Methionine is the signature residue of this site on the DUF2059 domain-containing protein of Alistipes indistinctus. Its flexible, oily side chain recurs across a mostly helical surface, among leucines, phenylalanines and glutamines.

Target sequence: MKKLFLFTLGAFLLSGFQVHAQSPEFNAKLKQMMEISGANAVQRQLPEQMIQMMQQQMQQNSNQLSENTMQQMKVLFDNSFTQLMDLMVPIYAKYYTEEDLDNIIRFYETPSGRRMADAQPKIATDAMGVAQQWAMQFAQKMGEIFKSAQASEPSSVPGK

Starting design, a 77-residue minibinder: SEQRKKIEELLELAKEIVQQQMEQLREKYKELVEEKEKSAGDPEKYYKTFAKIIPVKAKMALVQRLLNFLDIMEALQ

Modelled complex:
Amino acid sequence: MKKLFLFTLGAFLLSGFQVHAQSPEFNAKLKQMMEISGANAVQRQLPEQMIQMMQQQMQQNSNQLSENTMQQMKVLFDNSFTQLMDLMVPIYAKYYTEEDLDNIIRFYETPSGRRMADAQPKIATDAMGVAQQWAMQFAQKMGEIFKSAQASEPSSVPGK
Amino acid sequence: SEQRKKIEELLELAKEIVQQQMEQLREKYKELVEEKEKSAGDPEKYYKTFAKIIPVKAKMALVQRLLNFLDIMEALQ
Repeated sequence: MKKLFLFTLGAFLLSGFQVHAQSPEFNAKLKQMMEISGANAVQRQLPEQMIQMMQQQMQQNSNQLSENTMQQMKVLFDNSFTQLMDLMVPIYAKYYTEEDLDNIIRFYETPSGRRMADAQPKIATDAMGVAQQWAMQFAQKMGEIFKSAQASEPSSVPGK
Repeated sequence: SEQRKKIEELLELAKEIVQQQMEQLREKYKELVEEKEKSAGDPEKYYKTFAKIIPVKAKMALVQRLLNFLDIMEALQ
């Protein structure tokens, strides 16, 4: 499986899809843009959430991860993420110019740009609570509507 | 090599732990679905239980992303 997967990936990359070479400077700017904009925020959260999950699960089984093991895993996740980012660079390079990257980076270096990038994961977290509260209110309203419909024609409205 | 073997052991440990978390979430999801089905004659309770499923499904989606990323990490070795 691992050998076949690597072989298939290699063959796919060589199969005649033209990828123009990018300068190291352009690729470095693209990675900078993806980092400072928070585009990688969800991916950057995965190692921390993984470690928290592992610590919680090990504690439930009366075990603990050593700090050395946790640090090794964090390094492994970061290196794997860097490798994945390198694979994504040619895809992004099809759609962005260097001028685009300069303008985007400059925006995110402003105080408002920094605040926007820092706030996005926090807003996403808070929005989950709002979504759940909205769903609870929706459930209450749907219950009221169905009760009214049953009072009018209770036998003609199957249990949807 | 010794480092490759250690990396494979760490990935296996992480995958096992994340799979256990997914199994716990699936069990919670199953309990909530059963509660929702028992409430079929009470639309208010039915949809309140549905609202409780939303965060569980969201966390299951996150844990699935972790499992997928661990598979990618394994392939990059």

All structures and binding effects described here are computed predictions, not laboratory measurements.

The binder's first helix lies against target M54, Q57, M58, M73 and L76. Its second runs from target F146 and M142, past M53 and M50, to F77 and S80. Each mutant is built on the best design so far, called the baseline, and its edits are retained only if it becomes the new baseline.

## Mutant 1

Applying Q20E and Y47F yields a binder predicted to be about equivalent to the baseline. On the first helix, E20 loses the glutamine's hydrogen bond to target Q57. On the second, F47 sheds the tyrosine hydroxyl and adds target F138 to its contacts with A139 and M142. The changes may offset each other, or both may matter little.

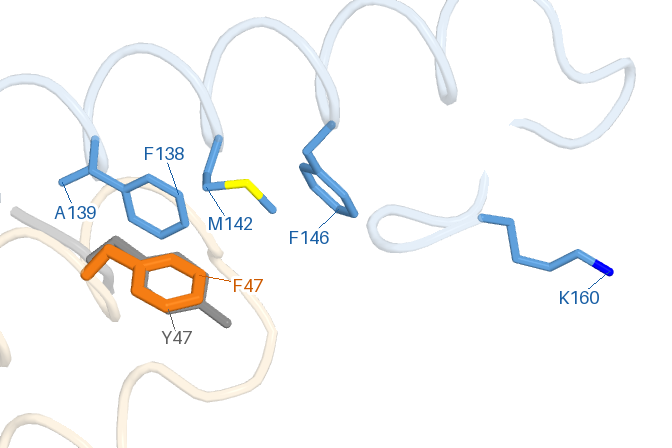
Y47F near target F138, A139 and M142, with the old side chain gray, the new one orange and target residues blue. Each close-up shows one of several predicted models, with close polar atoms joined by dashes; some don't hold up in repeat predictions, and the text doesn't count them.

## Mutant 2

Carrying Y47H and R65L, the binder forms a weaker predicted interaction than the baseline. Binder Y47 rests on target A139 and M142, and R65 on target V42, but the mutant cannot be placed reliably. Polar histidine may suit that greasy patch poorly, though either edit could be responsible.

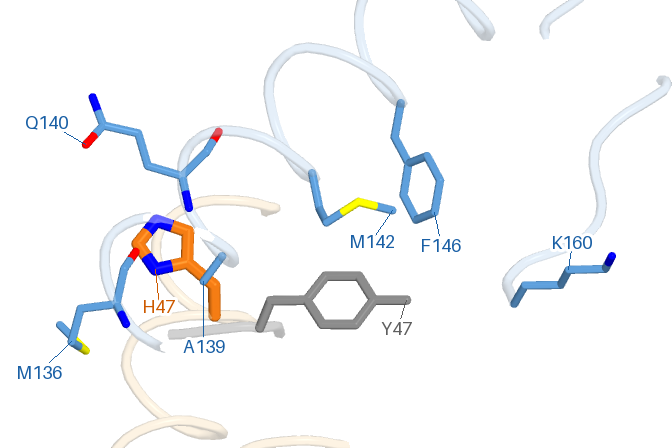
Y47H laid onto the earlier design's pose, near target A139 and M142.

## Mutant 3

The L11Y, I17L and L66R mutant is expected to associate about as readily as the baseline. Y11 keeps target L76 and hydrogen-bonds to S80, while L17 preserves the isoleucine's contacts. R66 still lies along target L46, M50 and M53 and adds a hydrogen bond to Q49. Losses elsewhere, including binder F69 against target F81, may cancel these gains.

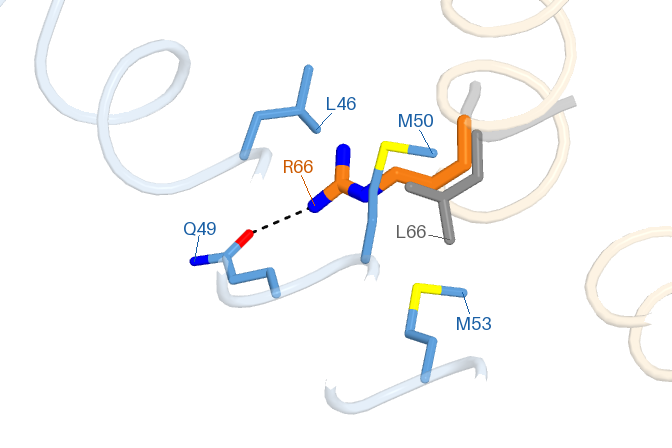
L66R among target L46, Q49, M50 and M53.

## Mutant 4

Versus the baseline, A14Q with Y47F is predicted to bind worse. No trustworthy arrangement of the complex emerges. Because mutant 1 tolerates Y47F, suspicion falls on position 14, where the binder's alanine sits against target M54 and glutamine may be too large or polar.

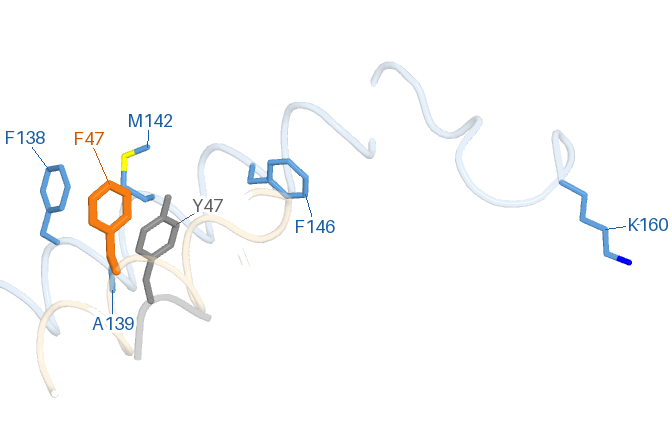
Y47F beside target F138, A139 and M142.

## Mutant 5

Introducing V18L and Y47F yields a tighter predicted binder, which becomes the baseline. On the first helix, V18 only grazes target M50, whereas the longer leucine settles against M50 and M54. F47 again picks up target F138. Comparison with mutant 1 suggests that filling the space beside the methionines helps, although V18L is not tested alone.

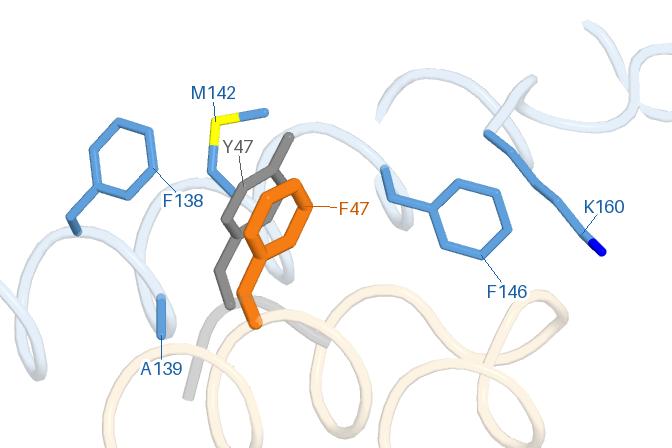
Y47F with target F138, M142 and F146.

## Mutant 6

With L11Y and Q24L, the modelled interaction is far weaker than the baseline's. Y11 again keeps target L76 and adds a hydrogen bond to S80. L24 cannot make the glutamine's hydrogen bond to target Q57 and offers little packing in exchange. Since mutant 3 tolerates Y11, that lost bond is the likelier cause.

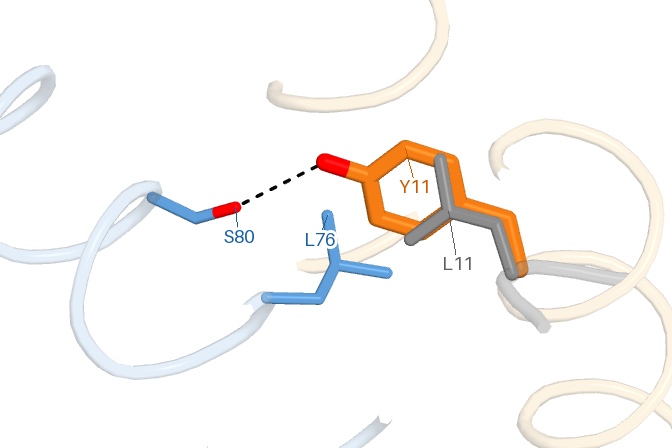
L11Y beside target L76 and S80.

## Mutant 7

The I17F and P55S mutant is predicted to associate far less readily than the baseline. Its placement is too uncertain to reveal new contacts. Binder I17 nestles among target M54, Q57 and M58, while binder P55 merely brushes target Q132. A rigid ring may not fit where isoleucine and leucine do, but replacing proline could also reshape the second helix.

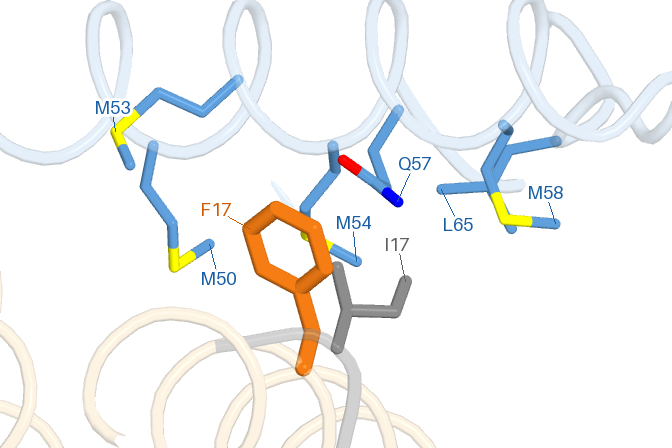
I17F among target M54, Q57 and M58.

## Mutant 8

Against the baseline, Q20E with L66A is computed to bind better, and both edits carry forward. E20 keeps the hydrogen bond that Q20 makes to target N61 in this background. A66 retains only target M50 from the leucine's contacts with Q49, M50 and M53, yet binder F69 and L70 now reach target F77. The smaller side chain may let its neighbors seat more closely.

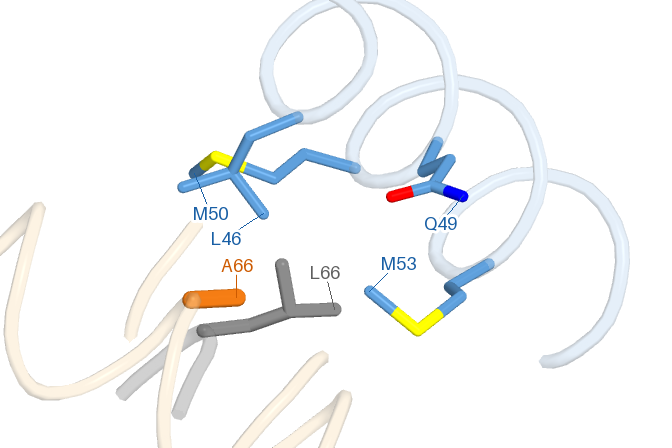
L66A near target Q49, M50 and M53.

## Mutant 9

Together, L11I, R26K and M73V yield a binder predicted to be tighter, and it becomes the baseline. I11 loosens its contact with target L76, and position 26 remains outside the interface. V73 keeps target L76 and S80 but releases F77, while binder I72 gains target L84 and binder L76 gains target S80. A shorter side chain may again help the helix settle.

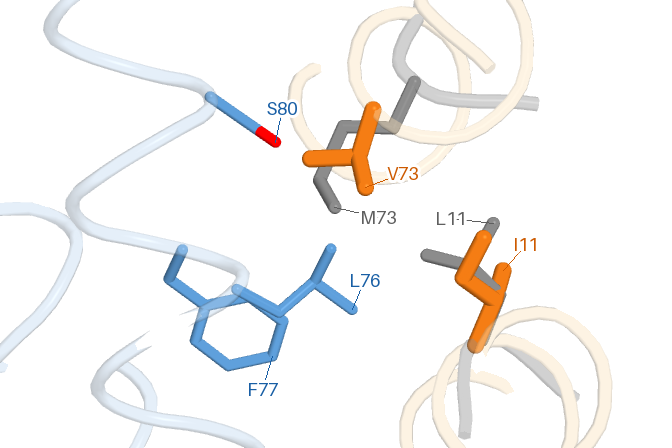
M73V and L11I around target L76, F77 and S80.

## Mutant 10

Carrying R65F and F69I, the binder makes a far weaker predicted interaction than the baseline. Binder F69 spans target L46, M50, F77, S80 and F81, whereas isoleucine only skims S80 and L84. F65 reaches target M50 and F81, which the arginine does not, but apparently cannot replace the ring lost from that hydrophobic pocket.

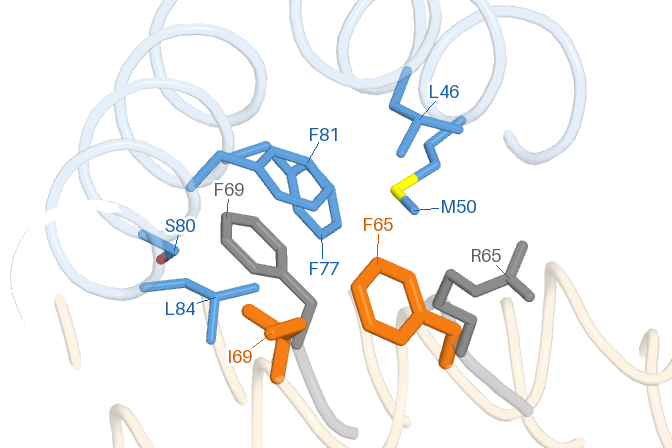
F69I and R65F among target L46, M50, F77 and F81.

## Mutant 11

The K52S and V73M mutant is expected to associate less readily than the baseline. Binder position 52 has no lasting contact either way. The restored methionine regains target F77, but contacts farther along the second helix with target M128, A131 and M136 disappear. This agrees with mutant 9 in favoring valine, though serine might also destabilize the helix.

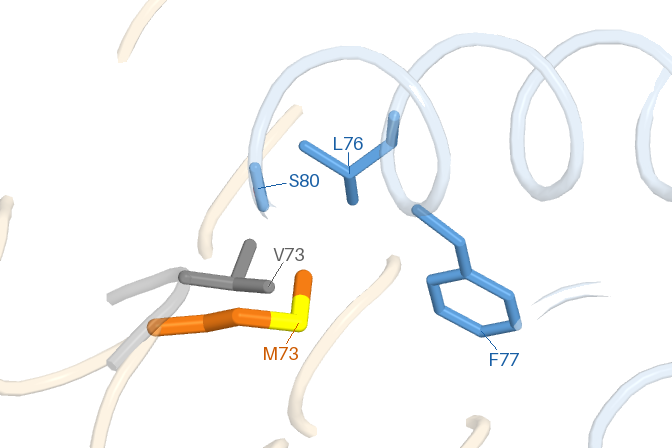
V73M beside target L76, F77 and S80.

## Mutant 12

Relative to the baseline, A66I with L76N is predicted to bind far worse. I66 touches only target M50, as alanine does, and binder F69 loses target L46. N76 gives up the leucine's packing against target S80 and Q83. Both a branched side chain at 66 and lost hydrophobic contact at the helix end are plausible causes.

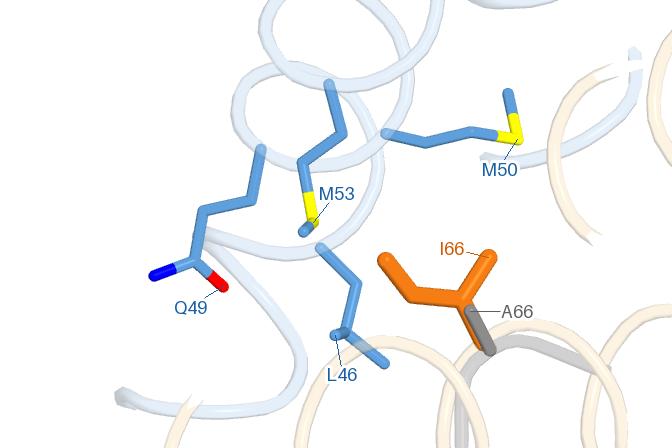
A66I near target L46, M50 and M53.

## Mutant 13

Applying I11F, Q24M and A51E yields a looser predicted binder. F11 leans more fully on target L76, while M24 trades the hydrogen bond to target Q57 for contact with Q60. E51 hydrogen-bonds to target Q140 but loses the alanine's backbone bond to Q132 and packing against A135. The new contacts seem not to repay those surrendered.

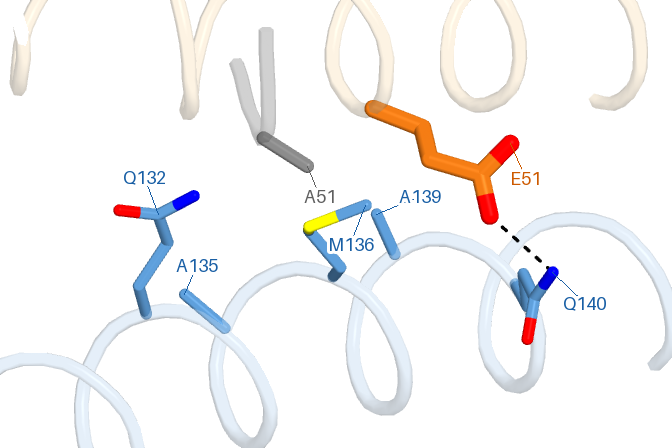
A51E among target Q132, A135, M136 and Q140.

## Mutant 14

With Q21K and A51G, the computed interaction is weaker than the baseline's. K21 keeps target Q57 and adds M53. G51, lacking the alanine's methyl group, scarcely meets target M136 and loses A135 and the bond to Q132. Glycine also tends to loosen helices, which could explain why binder F47 and K48 shed contacts.

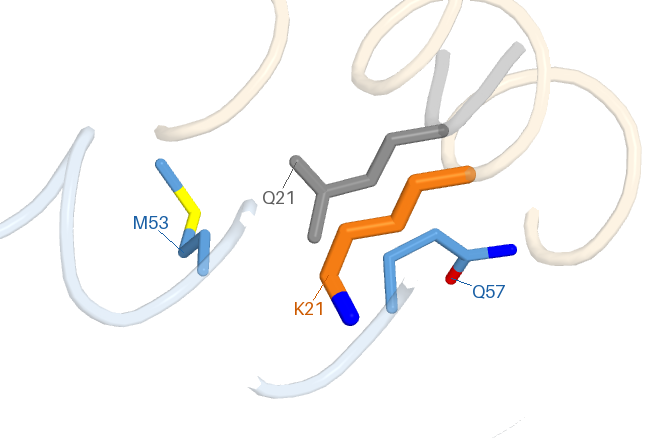
Q21K beside target M53 and Q57.

## Mutant 15

The I11A and F69Y mutant is modelled as associating less readily than the baseline. Binder position 11 stays at the edge of target L76. Y69 hydrogen-bonds to the backbone of target F77 and F81 but loses packing against S80 and F81. Burying a hydroxyl may cost more than those bonds return.

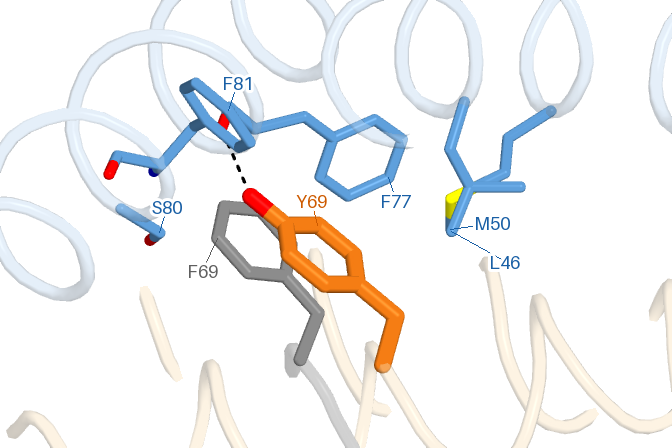
F69Y among target M50, F77, S80 and F81.

## Mutant 16

Versus the baseline, the combination of Q21R, M60Q and F69Y is predicted to bind worse. R21 adds target M53 and a hydrogen bond to Q56, just as binder K59 loses both. Binder position 60 stays off the target, and Y69 repeats its backbone bonds. A second decline with tyrosine supports a preference for phenylalanine without isolating it.

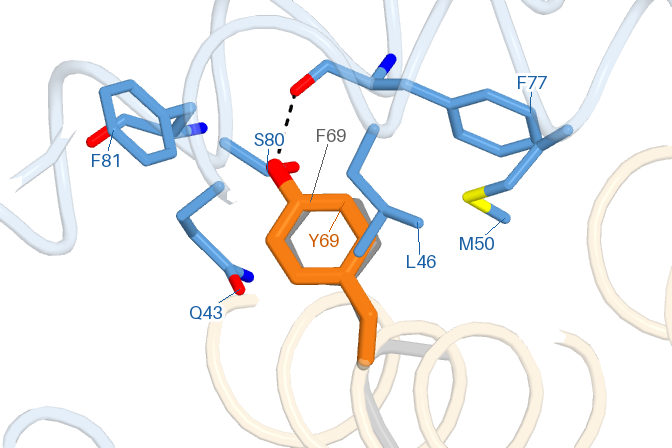
F69Y with target L46, M50, F77 and F81.

## Mutant 17

Introducing A66V and V73H yields a far looser predicted binder. V66 adds target M53 to M50, and H73 adds a hydrogen bond to target S80. Between them, however, binder F69 loses target L46. Enlarging the residues on either side may unseat the ring.

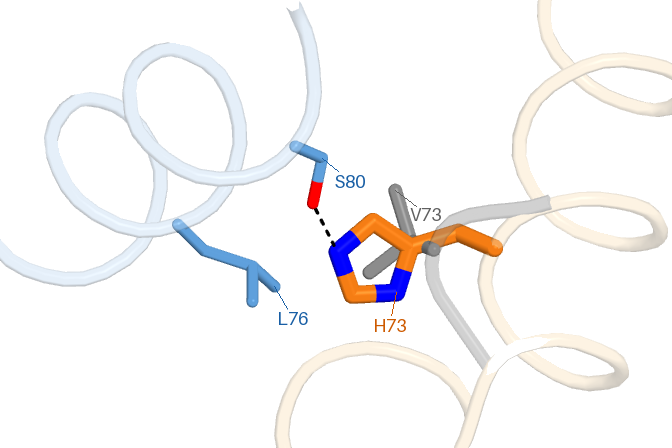
V73H beside target L76 and S80.

## Mutant 18

Carrying L10Y and A66V, the binder forms a far weaker modelled interaction than the baseline. Y10 keeps target Q72, M73 and L76, adding F77 and a hydrogen bond to Q72, while V66 again reaches target M53. Every mutant with valine or isoleucine at 66 falls steeply. Since earlier designs accommodate leucine and arginine there, branching next to the backbone may matter more than size.

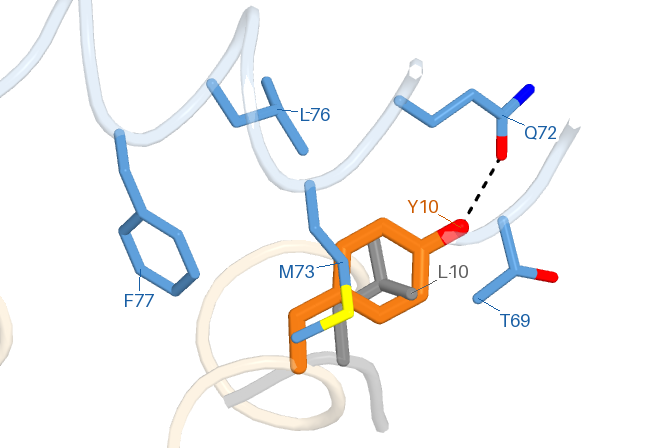
L10Y among target Q72, M73, L76 and F77.

## Mutant 19

The L13V and P43F mutant is predicted to associate less readily than the baseline. V13 keeps target M73, although neighboring binder A14 loses target M54. F43 retains target M142 but exchanges F146 for F138. These modest shifts do not clearly explain the decline.

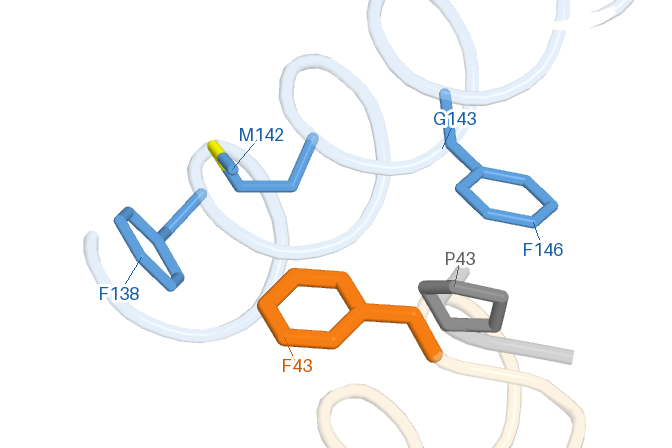
P43F near target F138, M142 and F146.

## What the target asks of a binder

The best design is mutant 9, which carries L11I, V18L, Q20E, R26K, Y47F, L66A and M73V. It is predicted to bind far better than the starting design, and its interface is modelled with confidence.

Final sequence: SEQRKKIEELIELAKEILQEQMEQLKEKYKELVEEKEKSAGDPEKYFKTFAKIIPVKAKMALVQRALNFLDIVEALQ

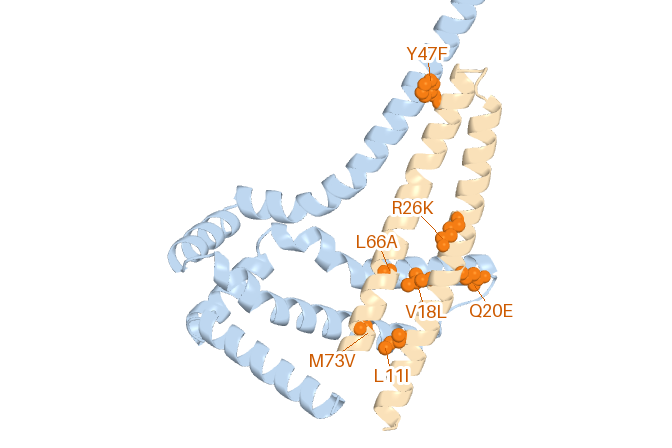
The final complex, with the target pale blue, the binder pale orange and side chains that differ from the start as orange spheres.

The predictions favor a hydrophobic face spread across both helices. On the second, binder F69 fills the pocket of target L46, M50, F77 and F81, while binder F47 covers target F138, A139 and M142. Compact residues accompany these rings: alanine at binder positions 51 and 66, and valine at 73. Binder L76 extends the packing to the helix end.

On the first helix, the favored side chains are aliphatic, with binder L10, A14, I17 and L18 against the target's methionines. The rim calls for hydrogen bonds, from binder E20, Q24 and the second helix's K59 to target N61, Q57 and Q56, respectively.

Because the edits come in groups, single-position lessons remain inferences. Within that limit, the predictions disfavor valine or isoleucine at binder position 66, isoleucine or tyrosine at 69, glycine or glutamate at 51, and nonpolar residues at 24. They also caution against bulk at 14, a ring at 17, and adding hydrogen bonds at the expense of close hydrophobic packing.